# Minibinder design against a bacterial DUF4258 domain-containing protein

Target sequence: MSNAAKKLSKQVLRSSGRTAANNLAEQLFMKQVKSNPLSGAKHLKNIIMNDSRWLASKGWIKMEQTKILKNGSKVVIHFVYNTITRKTADFKFK

Starting minibinder: MSIFFLYELGNLLRYFKYRYGASTRELASMLYQIPDVYEDQNLERKSPEEIRRIIRDIKEVMEEEVRRLRA

Predicted complex (target, then binder):
């Protein structure tokens, strides 16, 4: 396994949660979140940031957006936000 | 709900019927989910350009969903 493949495998293993949407509502909500990530987002302060890509020492925090559909189901999206660079990454369903 | 959004959404649905031969059942299934996602977006206050961007996003997602349903 090449060094690049090892690095990619490590990154995949550290990224928990589902990246693929299961239905149209999830797909649309992910697009909304990616287009305006901080609008109504909640900072998850009790999360330990131990992924080497998203260390708290480098300014990364875990964020959450939630949407409750009329049928009562809940779609939760987590992502990481860098308070220094203002970048977002690692969007996934929980 | 914005009248302009509903008009543009209606045009999009006719496009799917024409372009993909989408059935009434397929369109209803997709439509059932869309209003919930946008209920809190205050569409009545958005500019026509913002609405068109939203419709473009919906179109992209619906094209992916039609392909998945028919795969």
């Amino acid at each position: 396994m090449s060094n690049a493949a090892k690095k990619l495998s490590k990154q995949v293993l550290r990224s928990s949660g589902r990246t693929a949407a299961n239905n149209l509502a999830e797909q649309l909500f992910m697009k909304q979140v990616k287009s305006n990530p901080l609008s109504g987002a909640k900072h998850l302060k009790n999360i330990i940031m131990n992924d080497s890509r998203w260390l708290a020492s480098k300014g990364w925090i875990k964020m959450e957006q939630t949407k409750i559909l009329k049928n009562g189901s809940k779609v939760v999206i987590h992502f990481v936000y860098n308070t220094i660079t203002r970048k977002t990454a690692d969007f996934k369903f929980k | 709900m914005s009248i302009f959004f509903l008009y543009e959404l209606g045009n999009l649905l006719r496009y799917f019927k024409y372009r993909y031969g989408a059935s009434t059942r397929e369109l209803a299934s997709m439509l059932y989910q869309i209003p919930d996602v946008y209920e809190d977006q205050n569409l009545e206050r958005k500019s026509p350009e913002e609405i068109r961007r939203i419709i473009r996003d919906i179109k992209e997602v619906m094209e992916e969903e039609v392909r998945r349903l028919r795969a």

All structures and effects on binding described here were computed, and none was measured.

## 1. M30F

Binder M30, in helix 2, rested against target L24. With phenylalanine there, the design was predicted to bind better and became the template. F30 kept the same partner, and its broad, rigid ring probably covered the leucine more effectively than the flexible methionine.

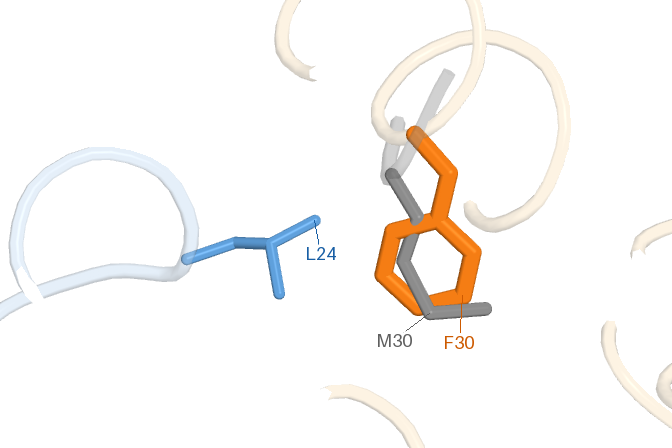
M30F beside target L24, with the old side chain in gray, the new one in orange and target residues in blue. Dashes in these pictures mark polar contacts in a single prediction; the text follows the consensus of the predictions, so the two can differ.

## 2. E64V

In helix 3, binder E64 only grazed target Q27. Swapping it for valine was predicted to be harmless, with no clear gain, and the template was kept. V64 was just as marginal a contact, suggesting that the charge here mattered little.

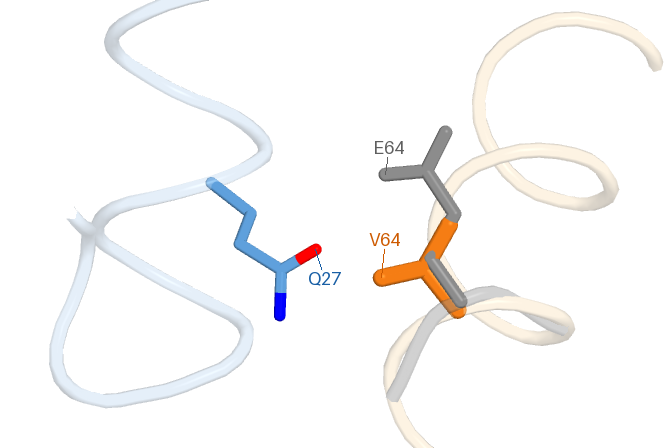
E64V near target Q27.

## 3. Y32N, V37I and Q41D

In helix 2, binder Y32 brushed target N71, while V37 lay against target A25, L28 and K67 and made backbone hydrogen bonds to target Q32 and K67. Binder Q41, in the following loop, leaned on target Q32. Together the mutations were expected to reduce affinity and were dropped.

N32 made no lasting contact, and I37 lost the backbone bond to target Q32. D41 hydrogen-bonded to that glutamine and paired with target K67, whose salt bridge to binder D40 disappeared. The rearrangement may have been a poor trade, but no single mutation could be blamed.

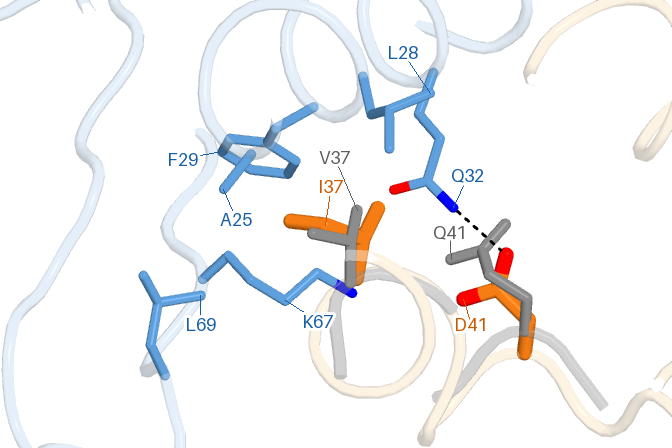
V37I and Q41D with target A25, L28, F29, Q32, K67 and L69.

## 4. M62F

Binder M62, in helix 3, lightly touched target L24. The phenylalanine variant was predicted to bind worse and was set aside. It could not be placed reliably on the target, so the cause was unclear, though a rigid ring may have been hard to accommodate.

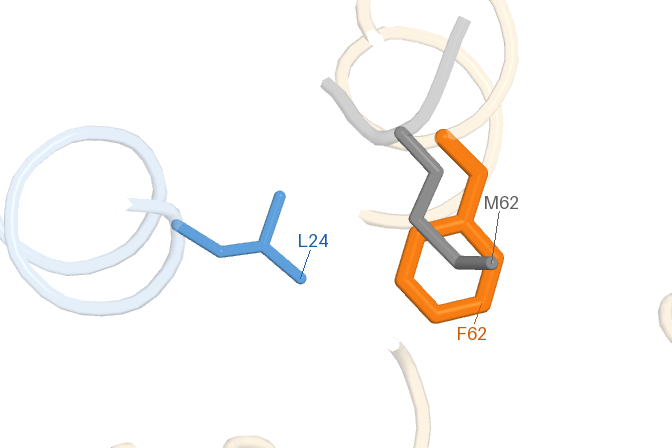
M62F near target L24.

## 5. V37N

Binder V37 nestled among target A25, L28 and K67. Asparagine in its place was predicted to be harmful, leaving the template unchanged. No dependable model of the complex emerged. A polar amide was probably a poor match for this largely nonpolar patch.

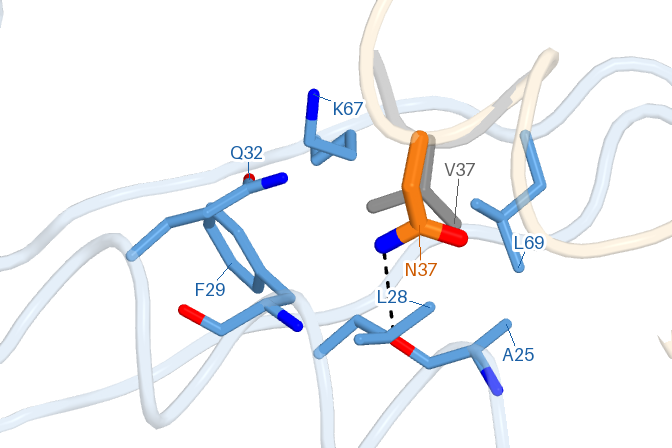
V37N with target A25, L28, F29, Q32, K67 and L69.

## 6. D40Q

From the loop after helix 2, binder D40 formed a salt bridge with target K67. The glutamine variant was predicted to bind far worse and was discarded. Its position on the target was uncertain, but a neutral amide cannot form a salt bridge, so the lost charge was a likely cause.

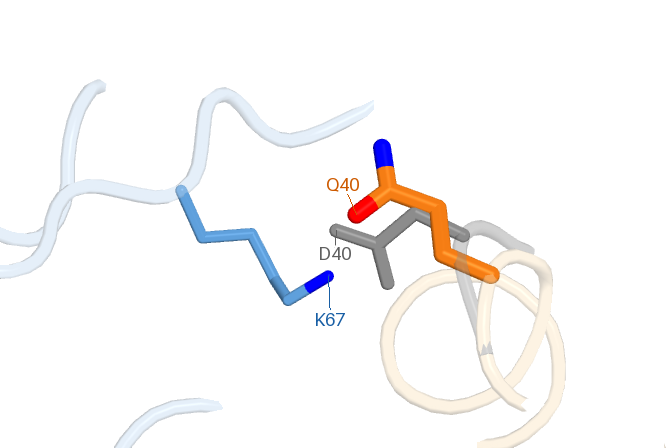
D40Q beside target K67.

## 7. V61D

Binder V61, in helix 3, pressed against target L24, Q27 and L28. Aspartate was expected to reduce affinity and was not kept. The binding arrangement could not be modelled with confidence. Placing a carboxylate against leucines would plausibly strip it of water without supplying polar partners in return.

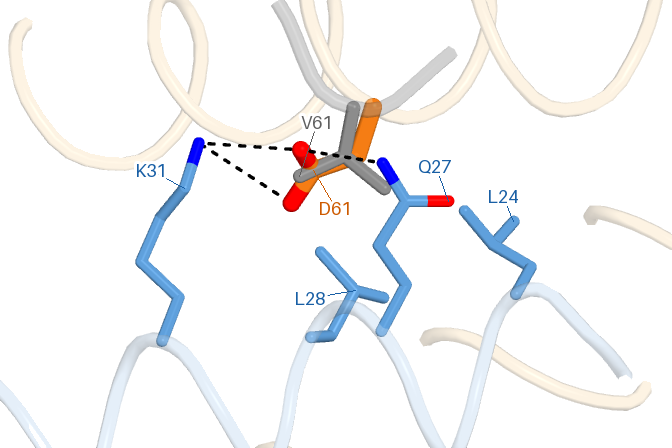
V61D with target L24, Q27, L28 and K31.

## 8. P35I

Binder P35 sat in helix 2 without any persistent target contact. Isoleucine was predicted to be helpful, and this design became the template.

I35 did not engage the target either, but binder Q33 now lay against target A25, and binder M62 against target L24. Proline lacks the backbone NH used in helical hydrogen bonding, so replacing it may have steadied the helix and seated the interface more closely.

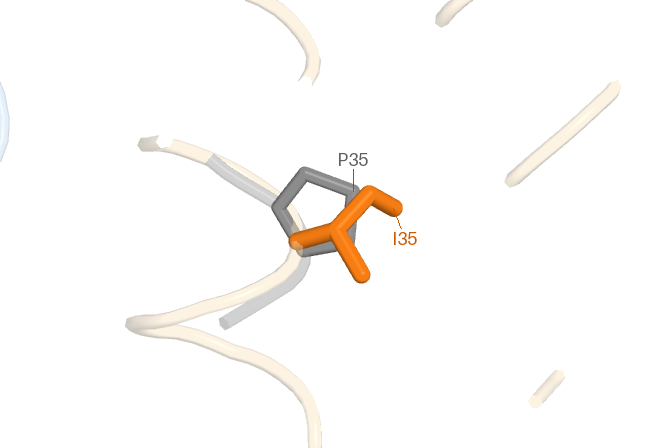
P35I, with no target residue close enough to be drawn.

## 9. N11K, V61A and E64V

Binder N11, in helix 1, had no regular target partner. In helix 3, binder V61 contacted target L24, Q27 and L28, and E64 skimmed target Q27. The triple mutant was predicted to bind far better and took over as the template.

K11 stayed out of the interface. A61 no longer reached target L24, but kept Q27 and L28 and gained a backbone hydrogen bond to Q27. Binder V64 now rested on target Q27, and binder E65 reached target N23. A smaller residue at 61 may have let helix 3 settle closer, although this design alone could not apportion the credit.

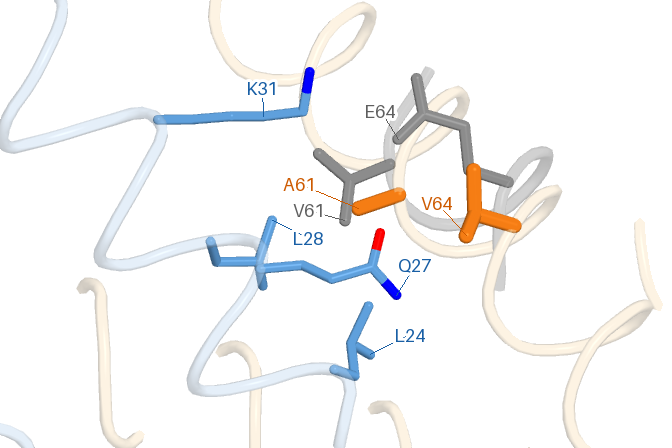
V61A and E64V with target L24, Q27, L28 and K31.

## 10. Y38E, V64L and E65H

Binder Y38, in helix 2, covered target L28 and Q32, and V64 touched target Q27. Binder E65 lay along target N23 and L24 and hydrogen-bonded to Q27. Changing all three was expected to reduce affinity greatly, so the template stood.

The variant had no trustworthy placement on the target. Putting a charge where an aromatic ring had covered a leucine was one plausible cause, but either helix 3 mutation could also have contributed.

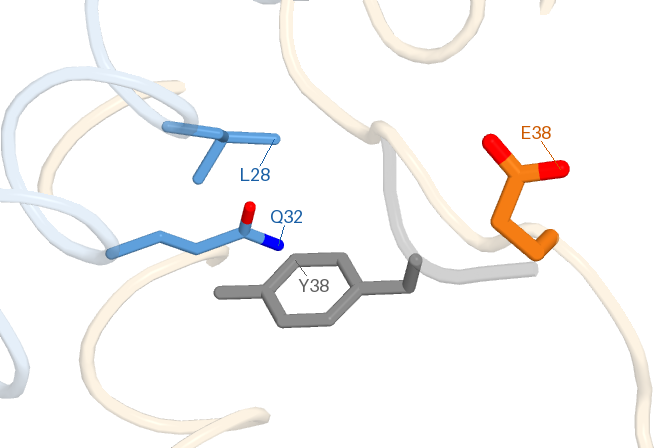
Y38E with target L28 and Q32, shown with the variant laid onto the earlier design's pose.

## 11. D36I

Binder D36, in helix 2, lay against target L69 and K70 and hydrogen-bonded to the K70 backbone. With isoleucine, the design was predicted to bind worse and was rejected.

I36 still touched both residues, but its side chain could not make the hydrogen bond. Binder I34 also lost target L28, while binder Y38 and the V37 backbone lost target Q32. Isoleucine's branch close to the backbone may have fitted awkwardly here.

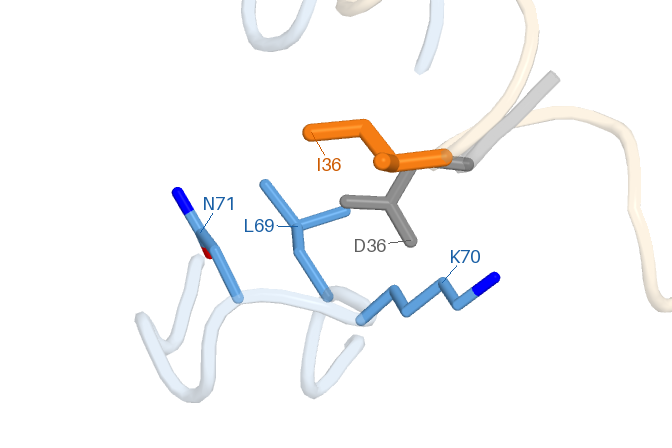
D36I with target L69, K70 and N71.

## 12. R19K, P48R and K59E

Binder R19, in helix 1, and P48 and K59, in helix 3, had no sustained contact with the target. These mutations left predicted affinity about the same and were not carried forward. The replacements also stayed out of the interface, which probably explained the lack of effect.

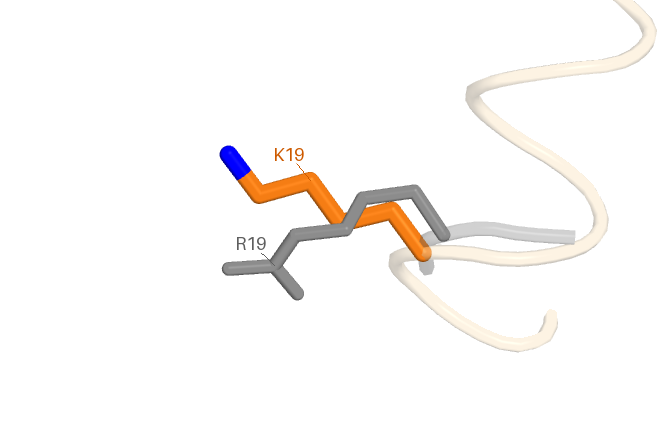
R19K, with no target residue within drawing range.

## 13. A61V

Binder A61 sat against target Q27 and L28, with a backbone hydrogen bond to Q27. Restoring valine was predicted to be very harmful, and alanine was retained.

V61 regained target L24 but lost the hydrogen bond, and binder V64 came away from target Q27. This reversal isolated alanine as an important part of design 9. Valine's extra methyl groups probably held helix 3 off the target.

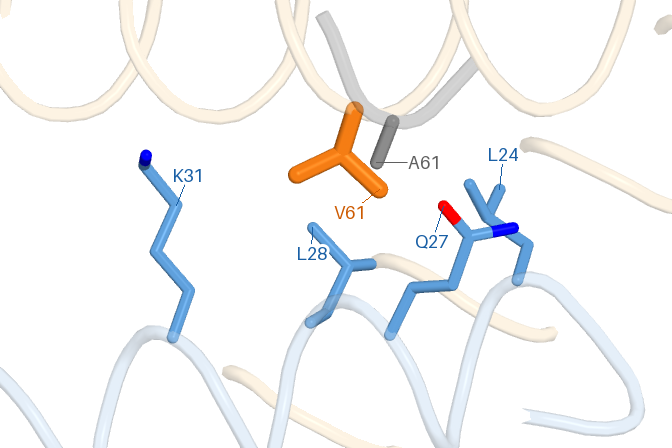
A61V with target L24, Q27, L28 and K31.

## 14. A61T

Binder A61, tucked against target Q27 and L28, was next changed to threonine. The result was predicted to bind worse, so the template again stayed.

T61 touched target L24, Q27 and L28 and hydrogen-bonded to target K31, but the backbone bond to Q27 was gone. Binder I34 and I58 lost target L28, and binder D57 lost target K31. Threonine is branched like valine, and its bulk seemed to cost more than its hydroxyl gained.

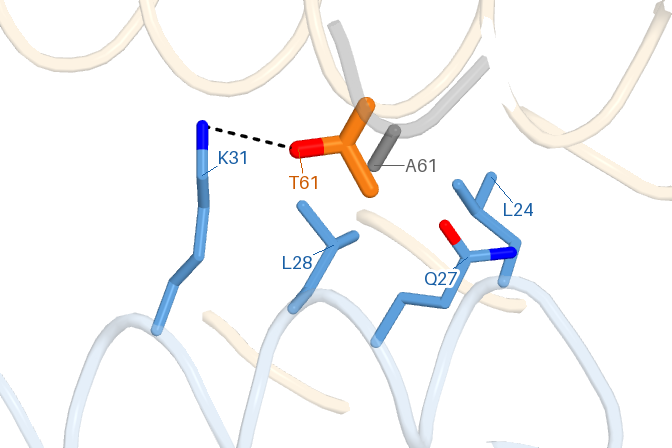
A61T with target L24, Q27, L28 and K31.

## 15. D36G, E39Q and D57L

In helix 2, binder D36 contacted target L69 and K70, and E39 formed a salt bridge with that lysine. Binder D57, in helix 3, rested against target K31. The combination was expected to reduce affinity sharply and was abandoned.

G36 only skimmed target residues K67 to K70, Q39 replaced the salt bridge with a hydrogen bond, and L57 hardly reached target L28 and K31. Removing negative charges near target lysines could have hurt, as could glycine's flexibility, but the effects were not separable.

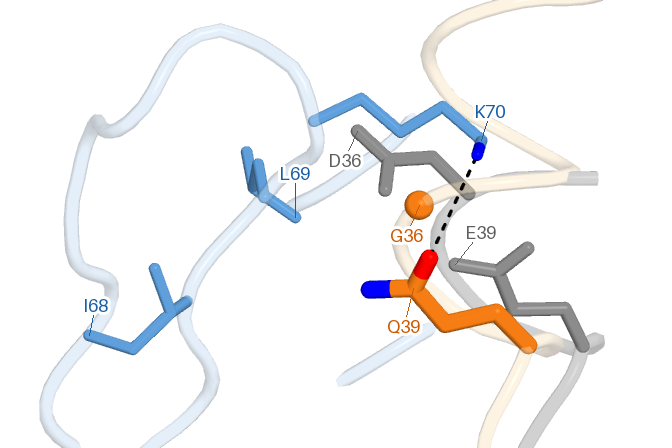
D36G and E39Q with target I68, L69 and K70.

## 16. D36L

Binder D36, which touched target L69 and bonded to the backbone of target K70, was changed to leucine. This was predicted to be neutral, and aspartate remained in the template.

L36 lay against target L69 and N71, perhaps making up for the missing hydrogen bond with nonpolar contact. The neighboring contacts lost with D36I were lost here too, so those losses did not explain the different outcomes. Leucine's greater suitability for helices might have.

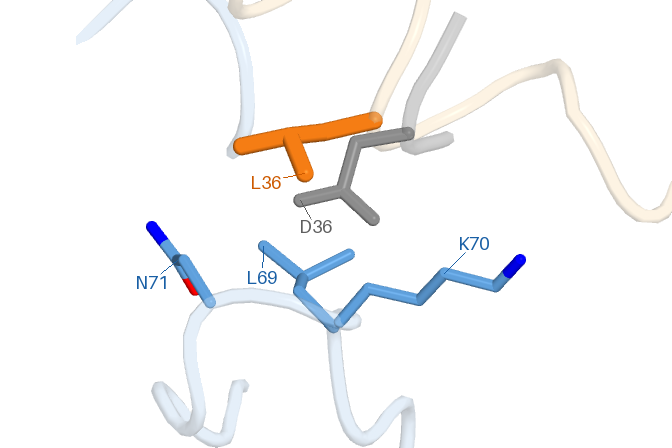
D36L with target L69, K70 and N71.

## 17. V37H

Binder V37 fitted among target A25, L28, Q32 and K67, with backbone hydrogen bonds to the last two. The histidine variant was predicted to bind much worse and was not adopted.

H37 kept target L28 and Q32, hydrogen-bonding to the latter, but lost A25 and K67. Binder Q41 gained a hydrogen bond to target Q32 and binder R68 touched target N22, while binder I34, D36 and Y38 lost contact with target L28, L69 and Q32, respectively. The ring was probably too large and polar for the site.

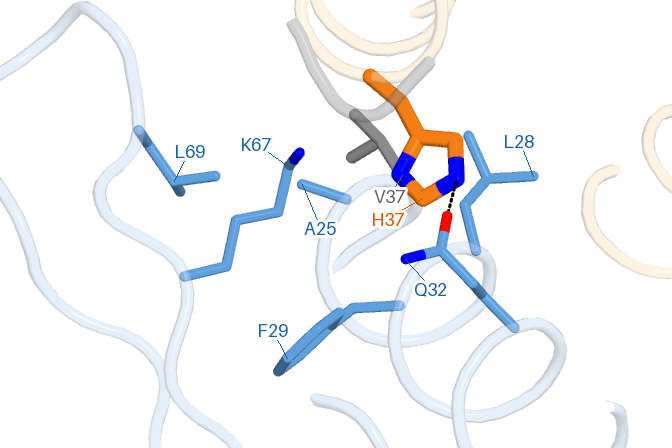
V37H with target A25, L28, F29, Q32, K67 and L69.

## 18. M62F

In the current template, binder M62 rested fully against target L24. Phenylalanine, tried again in this setting, was expected to reduce affinity greatly and was dropped. F62 made only a glancing contact with the leucine, suggesting that methionine's flexible chain could reach where a stiff ring could not.

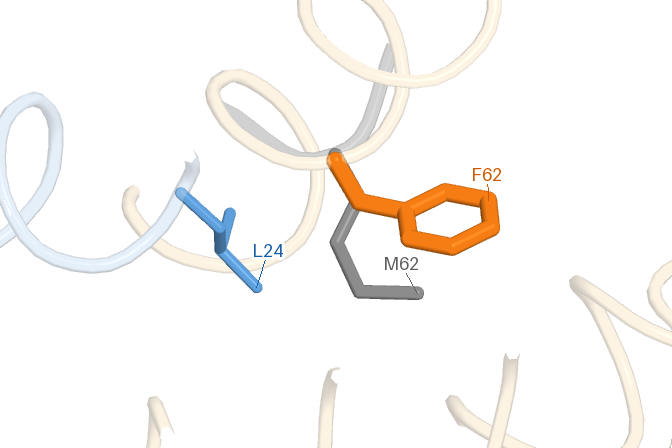
M62F beside target L24.

## Final design

Design 9 was the best overall, carrying N11K, M30F, P35I, V61A and E64V. Its interface was modelled with confidence, and it was predicted to bind far better than the starting minibinder.

Final sequence: MSIFFLYELGKLLRYFKYRYGASTRELASFLYQIIDVYEDQNLERKSPEEIRRIIRDIKEAMEVEVRRLRA

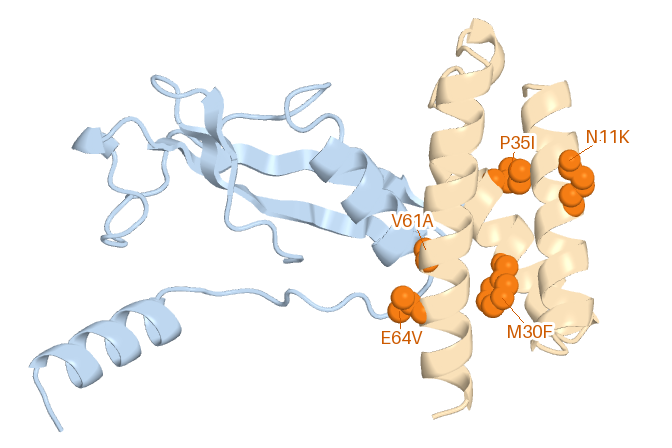
The final complex, with the target in pale blue, the binder in pale orange and side chains that differ from the start as orange spheres.

## What the target wants from a binder

The predictions favored nonpolar cover for target L24 and L28, supplied by binder helices 2 and 3. Binder F30, I34 and M62 met L24, while I34, V37, Y38, I58 and A61 met L28. Fit appeared to matter more than bulk: phenylalanine helped at binder position 30 but hurt at 62. Position 37 favored compact valine over asparagine or histidine. Position 61 favored alanine, with V64 and E65 alongside it against target Q27, and larger or charged residues there were best avoided.

Around this patch, the favored design matched target lysines with acids: binder D40 with K67, E39 with K70 and E60 with K31. Only D40 was tested alone, and neutralizing it carried a large predicted cost. Binder position 36 accepted aspartate or leucine but fared worse with isoleucine. Finally, the predictions favored replacing the proline at binder position 35, within the binding helix, even though that residue had no lasting contact with the target.